How does an antibody grip a surface where greasy side chains sit among acidic ones? That is the problem posed by this largely helical site on a nucleotidyltransferase from Flavobacteriaceae. Covering hydrocarbon is generally favorable, but taking water from a carboxylate is costly unless a new partner replaces it.

The target sequence: MNPEINKIIIETLLPIEPKQIAVFGSYARGEMTEESDIDVLYDFKKCISLFDLVGMKLDLEERLKRKIDLVSKKGLKEWIKPFVMRDLNTIYEKD

The starting antibody Fv: VH: EVQLVQSGAEVKKPGSSVKVSCKASGGTFSNAGLSWVRQAPGQGLEWMGGILPILGLPNYAQKFQGRVTITADESTSTAYMELSSLRSEDTAVYYCARPQSLASFLIQVLHSWGQGTLVTVSS VL: NFMLTQPHSVSESPGKTVTISCTRSSGELNPLLLYWYQQRPGSAPTTVIYRADKRPSGVPDRFSGSIDSSSNSASLTISGLKTEDEADYYCQSYEMSRGSIVFGGGTKLTVL

Backbone model:
Amino acid sequence: MNPEINKIIIETLLPIEPKQIAVFGSYARGEMTEESDIDVLYDFKKCISLFDLVGMKLDLEERLKRKIDLVSKKGLKEWIKPFVMRDLNTIYEKD
Amino acid sequence: EVQLVQSGAEVKKPGSSVKVSCKASGGTFSNAGLSWVRQAPGQGLEWMGGILPILGLPNYAQKFQGRVTITADESTSTAYMELSSLRSEDTAVYYCARPQSLASFLIQVLHSWGQGTLVTVSS
Amino acid sequence: NFMLTQPHSVSESPGKTVTISCTRSSGELNPLLLYWYQQRPGSAPTTVIYRADKRPSGVPDRFSGSIDSSSNSASLTISGLKTEDEADYYCQSYEMSRGSIVFGGGTKLTVL
Repeated sequence: MNPEINKIIIETLLPIEPKQIAVFGSYARGEMTEESDIDVLYDFKKCISLFDLVGMKLDLEERLKRKIDLVSKKGLKEWIKPFVMRDLNTIYEKD
Repeated sequence: EVQLVQSGAEVKKPGSSVKVSCKASGGTFSNAGLSWVRQAPGQGLEWMGGILPILGLPNYAQKFQGRVTITADESTSTAYMELSSLRSEDTAVYYCARPQSLASFLIQVLHSWGQGTLVTVSS
Repeated sequence: NFMLTQPHSVSESPGKTVTISCTRSSGELNPLLLYWYQQRPGSAPTTVIYRADKRPSGVPDRFSGSIDSSSNSASLTISGLKTEDEADYYCQSYEMSRGSIVFGGGTKLTVL
């Protein structure tokens, strides 16, 4: 995993008061290509609006120059959980 | 640096509507938020709502829900705010404002402001 | 919903220091979502502090910001007051649950 990418992800999401930020998928496995998305799982203390969610996604994509998939921990469907949790790498946690 | 130029002053009768435009130049329009803020004479700043133009999804302050409509036209880099059922207390200067860039937590800081549009509601 | 409360007015002599407070009514104040604006008469606001204590390019270093967690408040401090600092000052934060911007009531600074 790339510390500078992780730093940018954390810095972009911090103002929204995250409880947890994690990465999964090819980035977390060290298998990322130039065309790969970065998969980010988040859990925030408070509800966030769609306006905020899209804004953070666009800000990350501008800073990282690649597509970002933001996935809510609370909205995670049961059938996808095993795939997300298998590769999950927490990069920020506050409790 | 983004420049925001608003439409000219308007005088309106109670019960009518007003539509104020805000044209952006010198930066990206579609993927940075844009807010509308008003200021009644001698009063403070009051957020009315905003929009993220790439999605066409507005977000309105509760006080204005049902009377305000915020839209964006990406092809002209222009945002609009329409306020209906005008009353005398809607007399104010109306500003459009937006963040400087995506890289500065764009939806919370209002770095670039339009010049303001005076809307006067009188009989 | 929270409110940001500011004093209505403050005054001080040129060369002195003034502090303008901004107190959040409920919930913890988030320094990363706390901004200060200056508005001179007849003009649109301009940013003087962002993220509680940072200055945009072009803002003099006599403008500073701070947070006091125990009182749940932010402060704008202007040292070495000049007559051109006479303006209205607004703090601003953000309510995440509604996706909305919240302004303080504003403070009129008079430089005597």

None of these antibodies has been made or assayed, so every structure and binding effect is a prediction. Antibody residues are marked heavy or light, and numbering runs sequentially along each chain. Each variant is built on the best design so far, the incumbent, and compared with it.

## Heavy position 51

Heavy I51, in CDR-H2, only grazes target F51. Does making it polar, with heavy I51->N, matter?

The variant ranks lower than the starting design and is dropped. It has no reliable modelled placement on the target, so contacts cannot explain the loss. The isoleucine may help support its own loop.

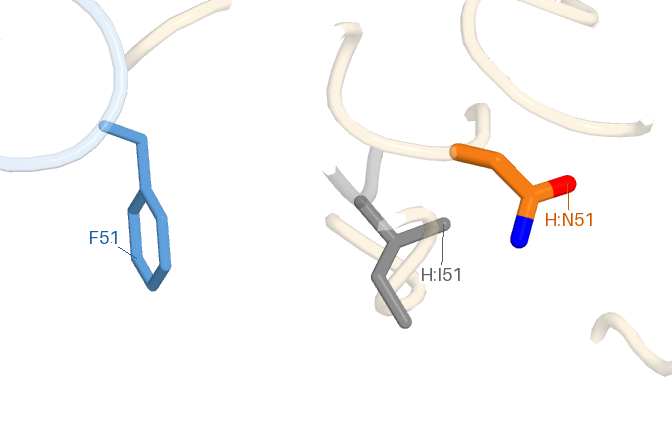
Heavy I51->N beside target F51, with the old side chain gray, the new one orange and target residues blue. Dashes in these pictures mark polar contacts in a single prediction; only those that persist from model to model count as bonds in the text.

## Heavy positions 51 and 105

Heavy F105, in CDR-H3, brushes target D59, much as heavy I51 brushes target F51. What comes of heavy I51->T + heavy F105->H?

The pair underperforms in silico, leaving no trustworthy complex to inspect. Both polar replacements for heavy I51 accompany losses, which suggests a preference for hydrocarbon, though the histidine could also be responsible here.

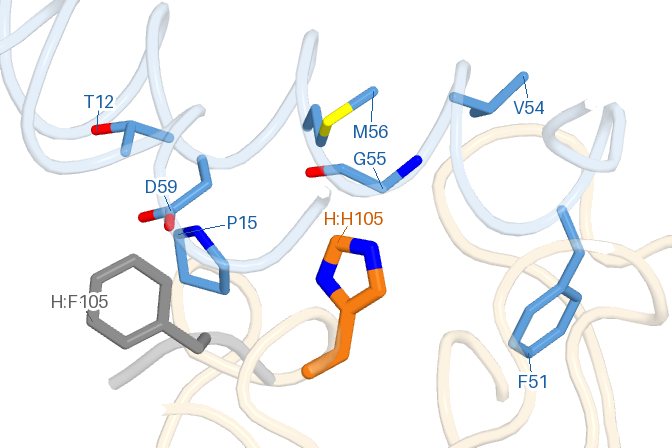
Heavy F105->H, overlaid on the incumbent's pose, with target T12, P15, F51, V54, G55, M56 and D59.

## Heavy position 107

Heavy I107 makes no lasting contact with the target. What does a ring do here, in heavy I107->F?

This variant is predicted to bind more tightly and becomes the incumbent. The phenylalanine rests against target F51, and neighboring heavy L106 now meets target G55. The larger side chain probably spans a gap that isoleucine leaves open.

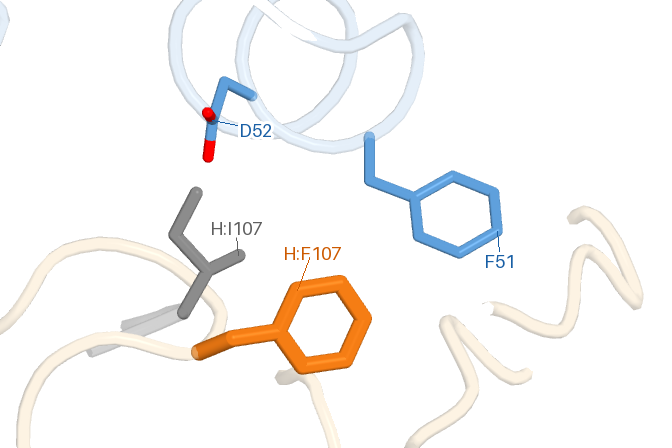
Heavy I107->F with target F51 and D52.

## Heavy positions 57 and 59

Heavy L57 and heavy N59 both lie against target F51. What if one shrinks and the other grows, through heavy L57->V + heavy N59->Y?

By the model, binding becomes less likely, and the incumbent stays. No dependable pose emerges. Valine may be too short or tyrosine too bulky, but the pair cannot tell us which.

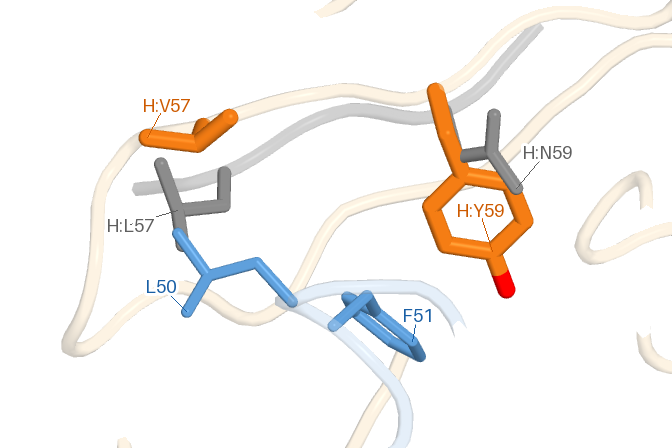
Heavy L57->V + heavy N59->Y with target L50 and F51.

## Heavy 57 and 104, light 28

While heavy L57 leans on target F51, heavy S104 just reaches target D59 and light E28 skims target E17. How does heavy L57->F + heavy S104->T + light E28->I fare?

It ranks about level, so the edits are not kept. The new ring maintains the contact with target F51, while the threonine and isoleucine find no steady partner. Heavy position 57 seems to tolerate another large hydrophobe.

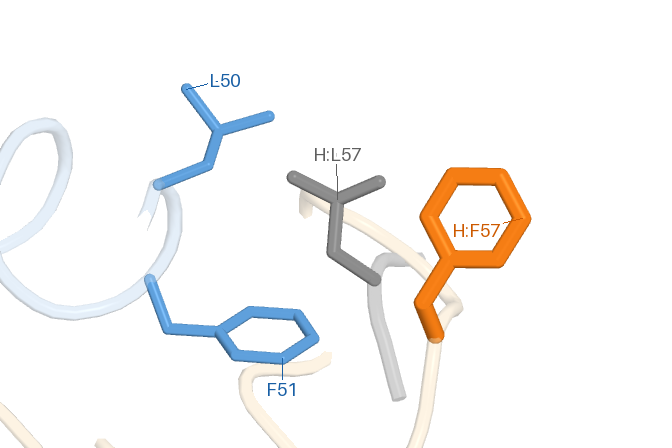
Heavy L57->F with target L50 and F51.

## Light positions 30, 32 and 99

Light N30 hydrogen-bonds to target E17 and the backbone of target P15. Light L32 covers target L14 and P15, and light G99 grazes target S49 and D52. What would you expect of light N30->Y + light L32->M + light G99->M?

Predicted binding weakens, and all three are discarded. The bound arrangement is uncertain. Losing the asparagine's hydrogen bonds is a plausible cause, as is crowding at the former glycine.

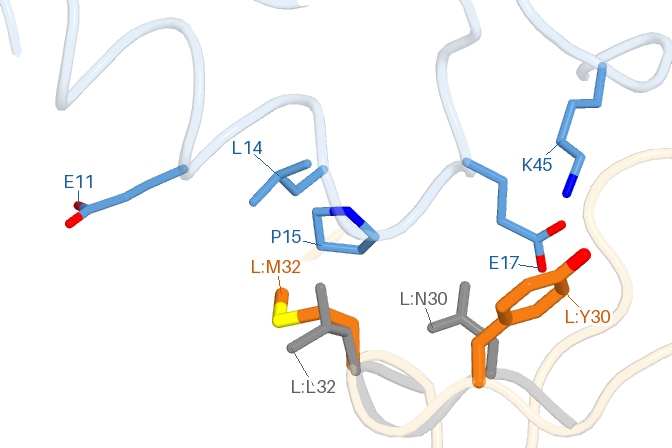
Light N30->Y + light L32->M, overlaid on the incumbent's pose, with target E11, L14, P15, E17 and K45.

## Heavy 50, light 33

Heavy G50 sits at the edge of target F51, and light L33 rests on target P15. Where does heavy G50->V + light L33->M land?

It ranks below the incumbent, without a convincing pose. Valine may need room that glycine does not, or methionine may fit the proline ring less neatly. Neither edit is tested alone.

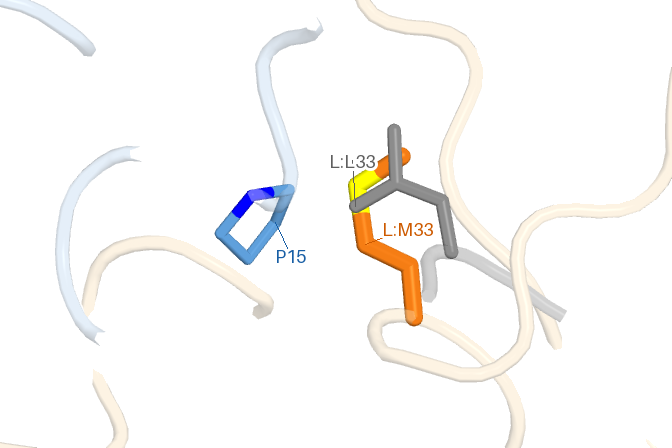
Light L33->M with target P15.

## Heavy 105, light 94

In the incumbent, heavy F105 presses against target I16, D52 and M56, while light Y94 lies against target D52 and hydrogen-bonds to it. What follows from heavy F105->S + light Y94->F?

The variant is predicted to bind far more weakly and is set aside. It cannot be placed with confidence. Removing the tyrosine hydroxyl could leave target D52 covered but unpaired, although a ring also disappears from the heavy chain, so the cause stays open.

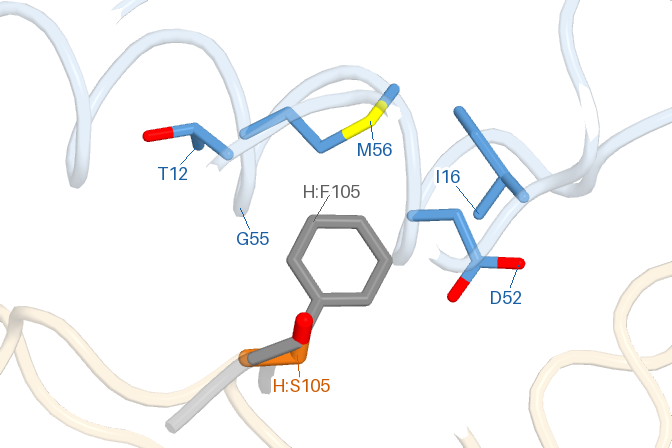
Heavy F105->S with target T12, I16, D52, G55 and M56.

## Heavy 57, light 96

Heavy L57 contacts target F51, and light M96 contacts target I16. Does exchanging their identities, as heavy L57->M + light M96->L, change anything?

The exchange outperforms the incumbent in silico and is carried forward. Heavy M57 reaches target L50 as well as F51, and light L96 touches target E17 as well as I16. Light N30 stops packing against target E17 but keeps its hydrogen bonds. A closer hydrophobic fit at either edited position could explain the gain.

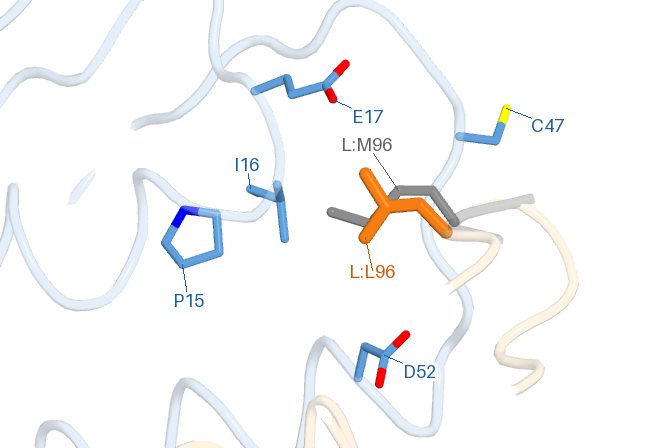
Light M96->L with target P15, I16, E17, C47 and D52.

## Heavy positions 52 and 102

Heavy L52 sits against target F51 and V54, whereas heavy L102 only skirts target D59 and R63. How do amides of similar size serve, in heavy L52->N + heavy L102->N?

This variant ranks far lower and is rejected. With no credible complex, we can only infer why. Heavy position 52 is the likelier source, since an amide facing phenylalanine and valine gives up water for little return.

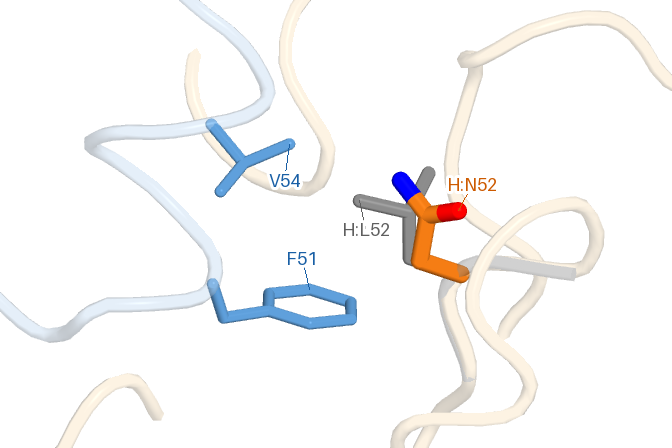
Heavy L52->N, overlaid on the incumbent's pose, with target F51 and V54.

## Heavy 105, light 30

Heavy F105 now only brushes target F51 and D52, and light N30 still bonds to target E17 and the P15 backbone. What about heavy F105->I + light N30->D?

The model makes this variant far less likely to bind, so the incumbent stands. No settled pose is available. Aspartate cannot donate hydrogen bonds as asparagine does, and it would bring negative charge to a glutamate. That is a reasonable explanation, though the isoleucine may contribute.

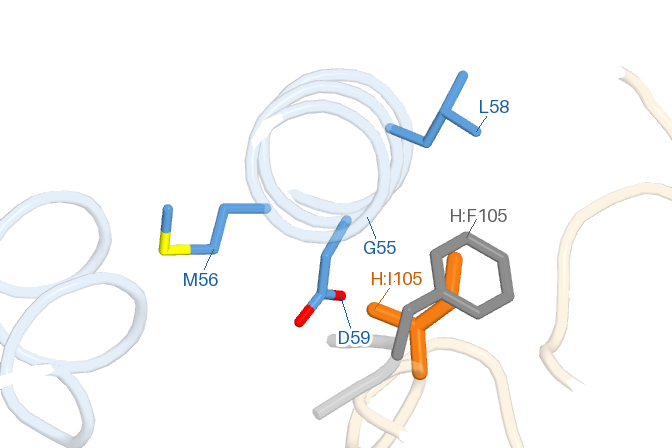
Heavy F105->I with target G55, M56, L58 and D59.

## Light position 99

Light G99, in CDR-L3, makes glancing contact with target S49 and D52. What happens when light G99->H gives it a side chain?

The design underperforms in silico, and glycine stays. Histidine does pack against target F51, so the new contact does not explain the outcome. Perhaps the loop needs glycine's small size or flexibility, which would also fit the earlier loss involving methionine here.

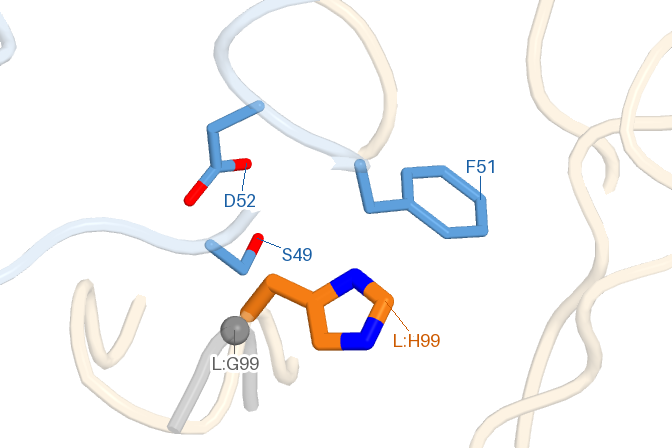
Light G99->H with target S49, F51 and D52.

## Light position 97

Nearby, light S97 scarcely reaches target C47. How does light S97->Y compare?

Weaker binding is predicted, and serine is retained. The tyrosine lies against target C47, yet here too added contact brings no benefit, and the contacts leave the cost unexplained.

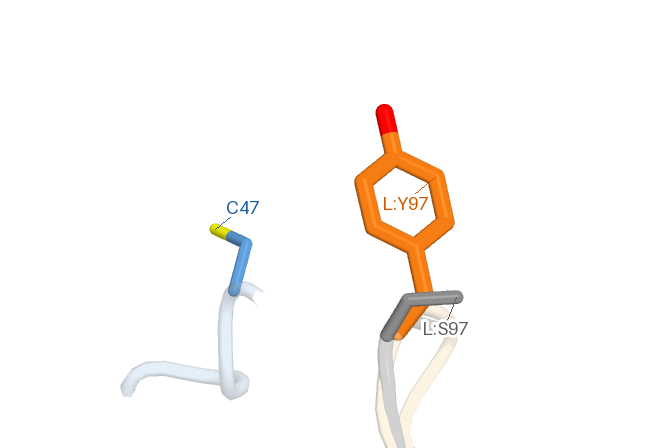
Light S97->Y with target C47.

## Heavy positions 31, 103 and 105

Heavy N31 lightly touches target L58, as heavy A103 does target D59 and heavy F105 does target F51 and D52. What is your guess for heavy N31->R + heavy A103->S + heavy F105->S?

The trio ranks higher and becomes the incumbent. Heavy R31 lies along target L58 and hydrogen-bonds to its backbone, while both new serines just reach target D59. Heavy S104 gains a hydrogen bond to that aspartate, and heavy F107 meets target I16. Better polar pairing may be the reason, though no single edit can take the credit.

Notice that heavy F105->S also appears in an earlier large loss. Suspicion there now shifts toward light Y94->F, with the caution that the surrounding sequence differs.

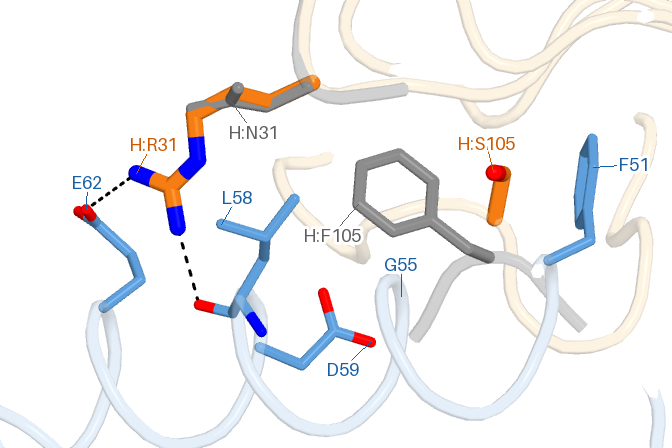
Heavy F105->S + heavy N31->R with target F51, G55, L58, D59 and E62.

## Heavy 104, light 98

Heavy S104 rests on target G55 and bonds to target D59 through both side chain and backbone. Light R98 has no regular target partner. What does heavy S104->A + light R98->L do?

Binding becomes more likely by the model, and both edits stay. Alanine keeps the backbone bond and the contact with target G55 while adding target L58, and heavy S103 now bonds to target D59. The lost hydroxyl thus seems replaceable. Light L98 makes no steady contact, though an indirect effect is possible.

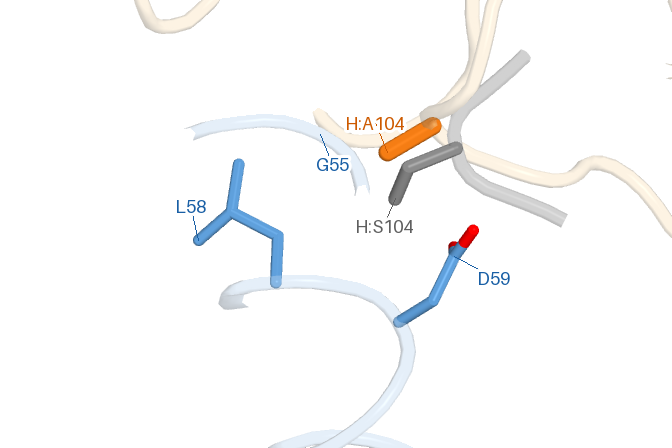
Heavy S104->A with target G55, L58 and D59.

## Heavy 33, light 29

Neither heavy G33 nor light L29 consistently touches the target. How does heavy G33->S + light L29->I turn out?

Tighter binding is predicted, giving a new incumbent. Heavy S33 settles against target F51, while light I29 still lacks a steady partner. Elsewhere, heavy R31 forms a salt bridge with target E62, and heavy M57 lies against target F51 and V54. The serine may fill a small gap and help seat the neighboring loops, but its effect is not isolated.

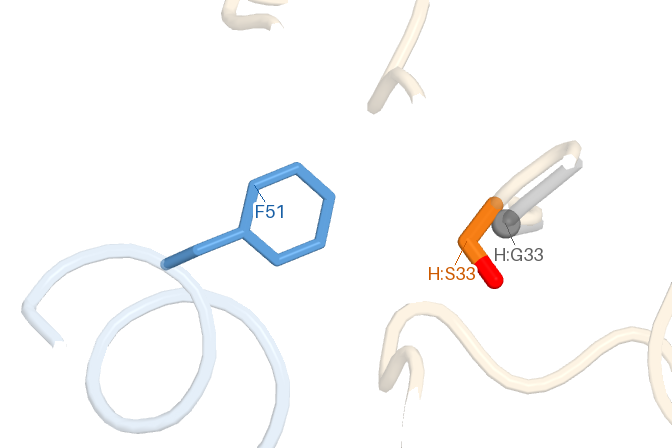
Heavy G33->S with target F51.

## Heavy 58 and 102, light 95

Heavy P58 grazes target F51, while heavy L102 and light E95 hold no stable contact. Does heavy P58->T + heavy L102->D + light E95->D shift the balance?

The ranking is essentially unchanged, and the incumbent remains. Heavy T58 skims target F51, heavy D102 skims target D59, light D95 finds no lasting partner, and heavy L52 loses its packing against target L58. Tolerance of aspartate at heavy 102 further suggests that heavy L52->N drives the earlier loss with paired asparagines.

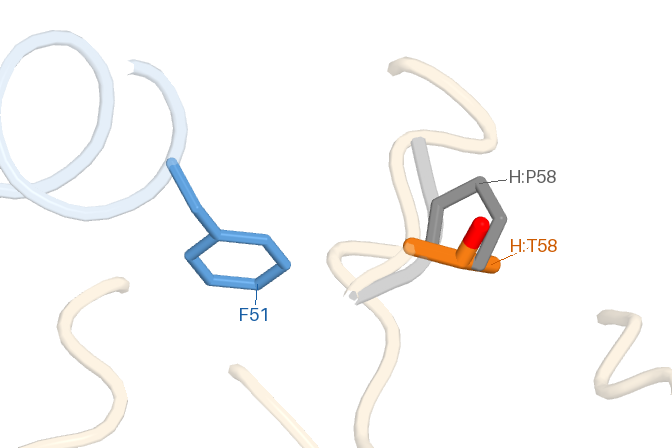
Heavy P58->T with target F51.

## What the target asks of a binder

The best design overall is the one completed by heavy G33->S + light L29->I. It ranks far higher than the start, and its interface is confidently predicted. It also carries heavy N31->R + L57->M + A103->S + S104->A + F105->S + I107->F and light M96->L + R98->L.

Its sequence: VH: EVQLVQSGAEVKKPGSSVKVSCKASGGTFSRASLSWVRQAPGQGLEWMGGILPILGMPNYAQKFQGRVTITADESTSTAYMELSSLRSEDTAVYYCARPQSLSASLFQVLHSWGQGTLVTVSS VL: NFMLTQPHSVSESPGKTVTISCTRSSGEINPLLLYWYQQRPGSAPTTVIYRADKRPSGVPDRFSGSIDSSSNSASLTISGLKTEDEADYYCQSYELSLGSIVFGGGTKLTVL

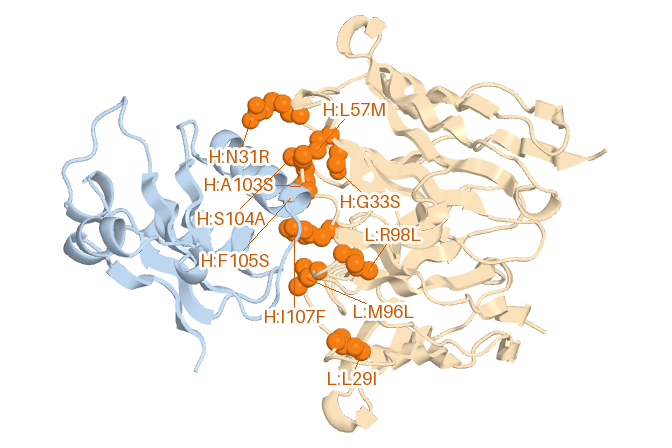
The whole final complex, with the target pale blue, the antibody pale orange and side chains that differ from the start as orange spheres.

So what do the predictions favor? Over target F51, V54 and L58, they favor sizeable hydrophobes at heavy 52, 57 and 106, with the smaller heavy S33 and heavy N59 helping to surround the target's ring. A small residue at heavy 104 fits against target G55. An aromatic at heavy 107, the one gain traced to a single edit, ends up against target P15, D52 and M56. Leucines at light 32, 33 and 96 cover the stretch from target L14 to E17.

For the acids, the predictions favor hydrogen-bond donors or positive charge. Light N30 serves target E17 and the P15 backbone, light Y94 serves target D52, and heavy R31 pairs with target E62. Target D59 is met by heavy S103, heavy S105 and the backbone of heavy A104.

They disfavor asparagine at heavy 51, tyrosine at light 97 and histidine at light 99, each tested alone. Less certainly, since these edits come in combinations, they argue against a polar residue at heavy 52, an acid at light 30 and removal of the hydroxyl at light 94. The favored binder covers the hydrophobic patch closely while giving the neighboring carboxylates polar partners.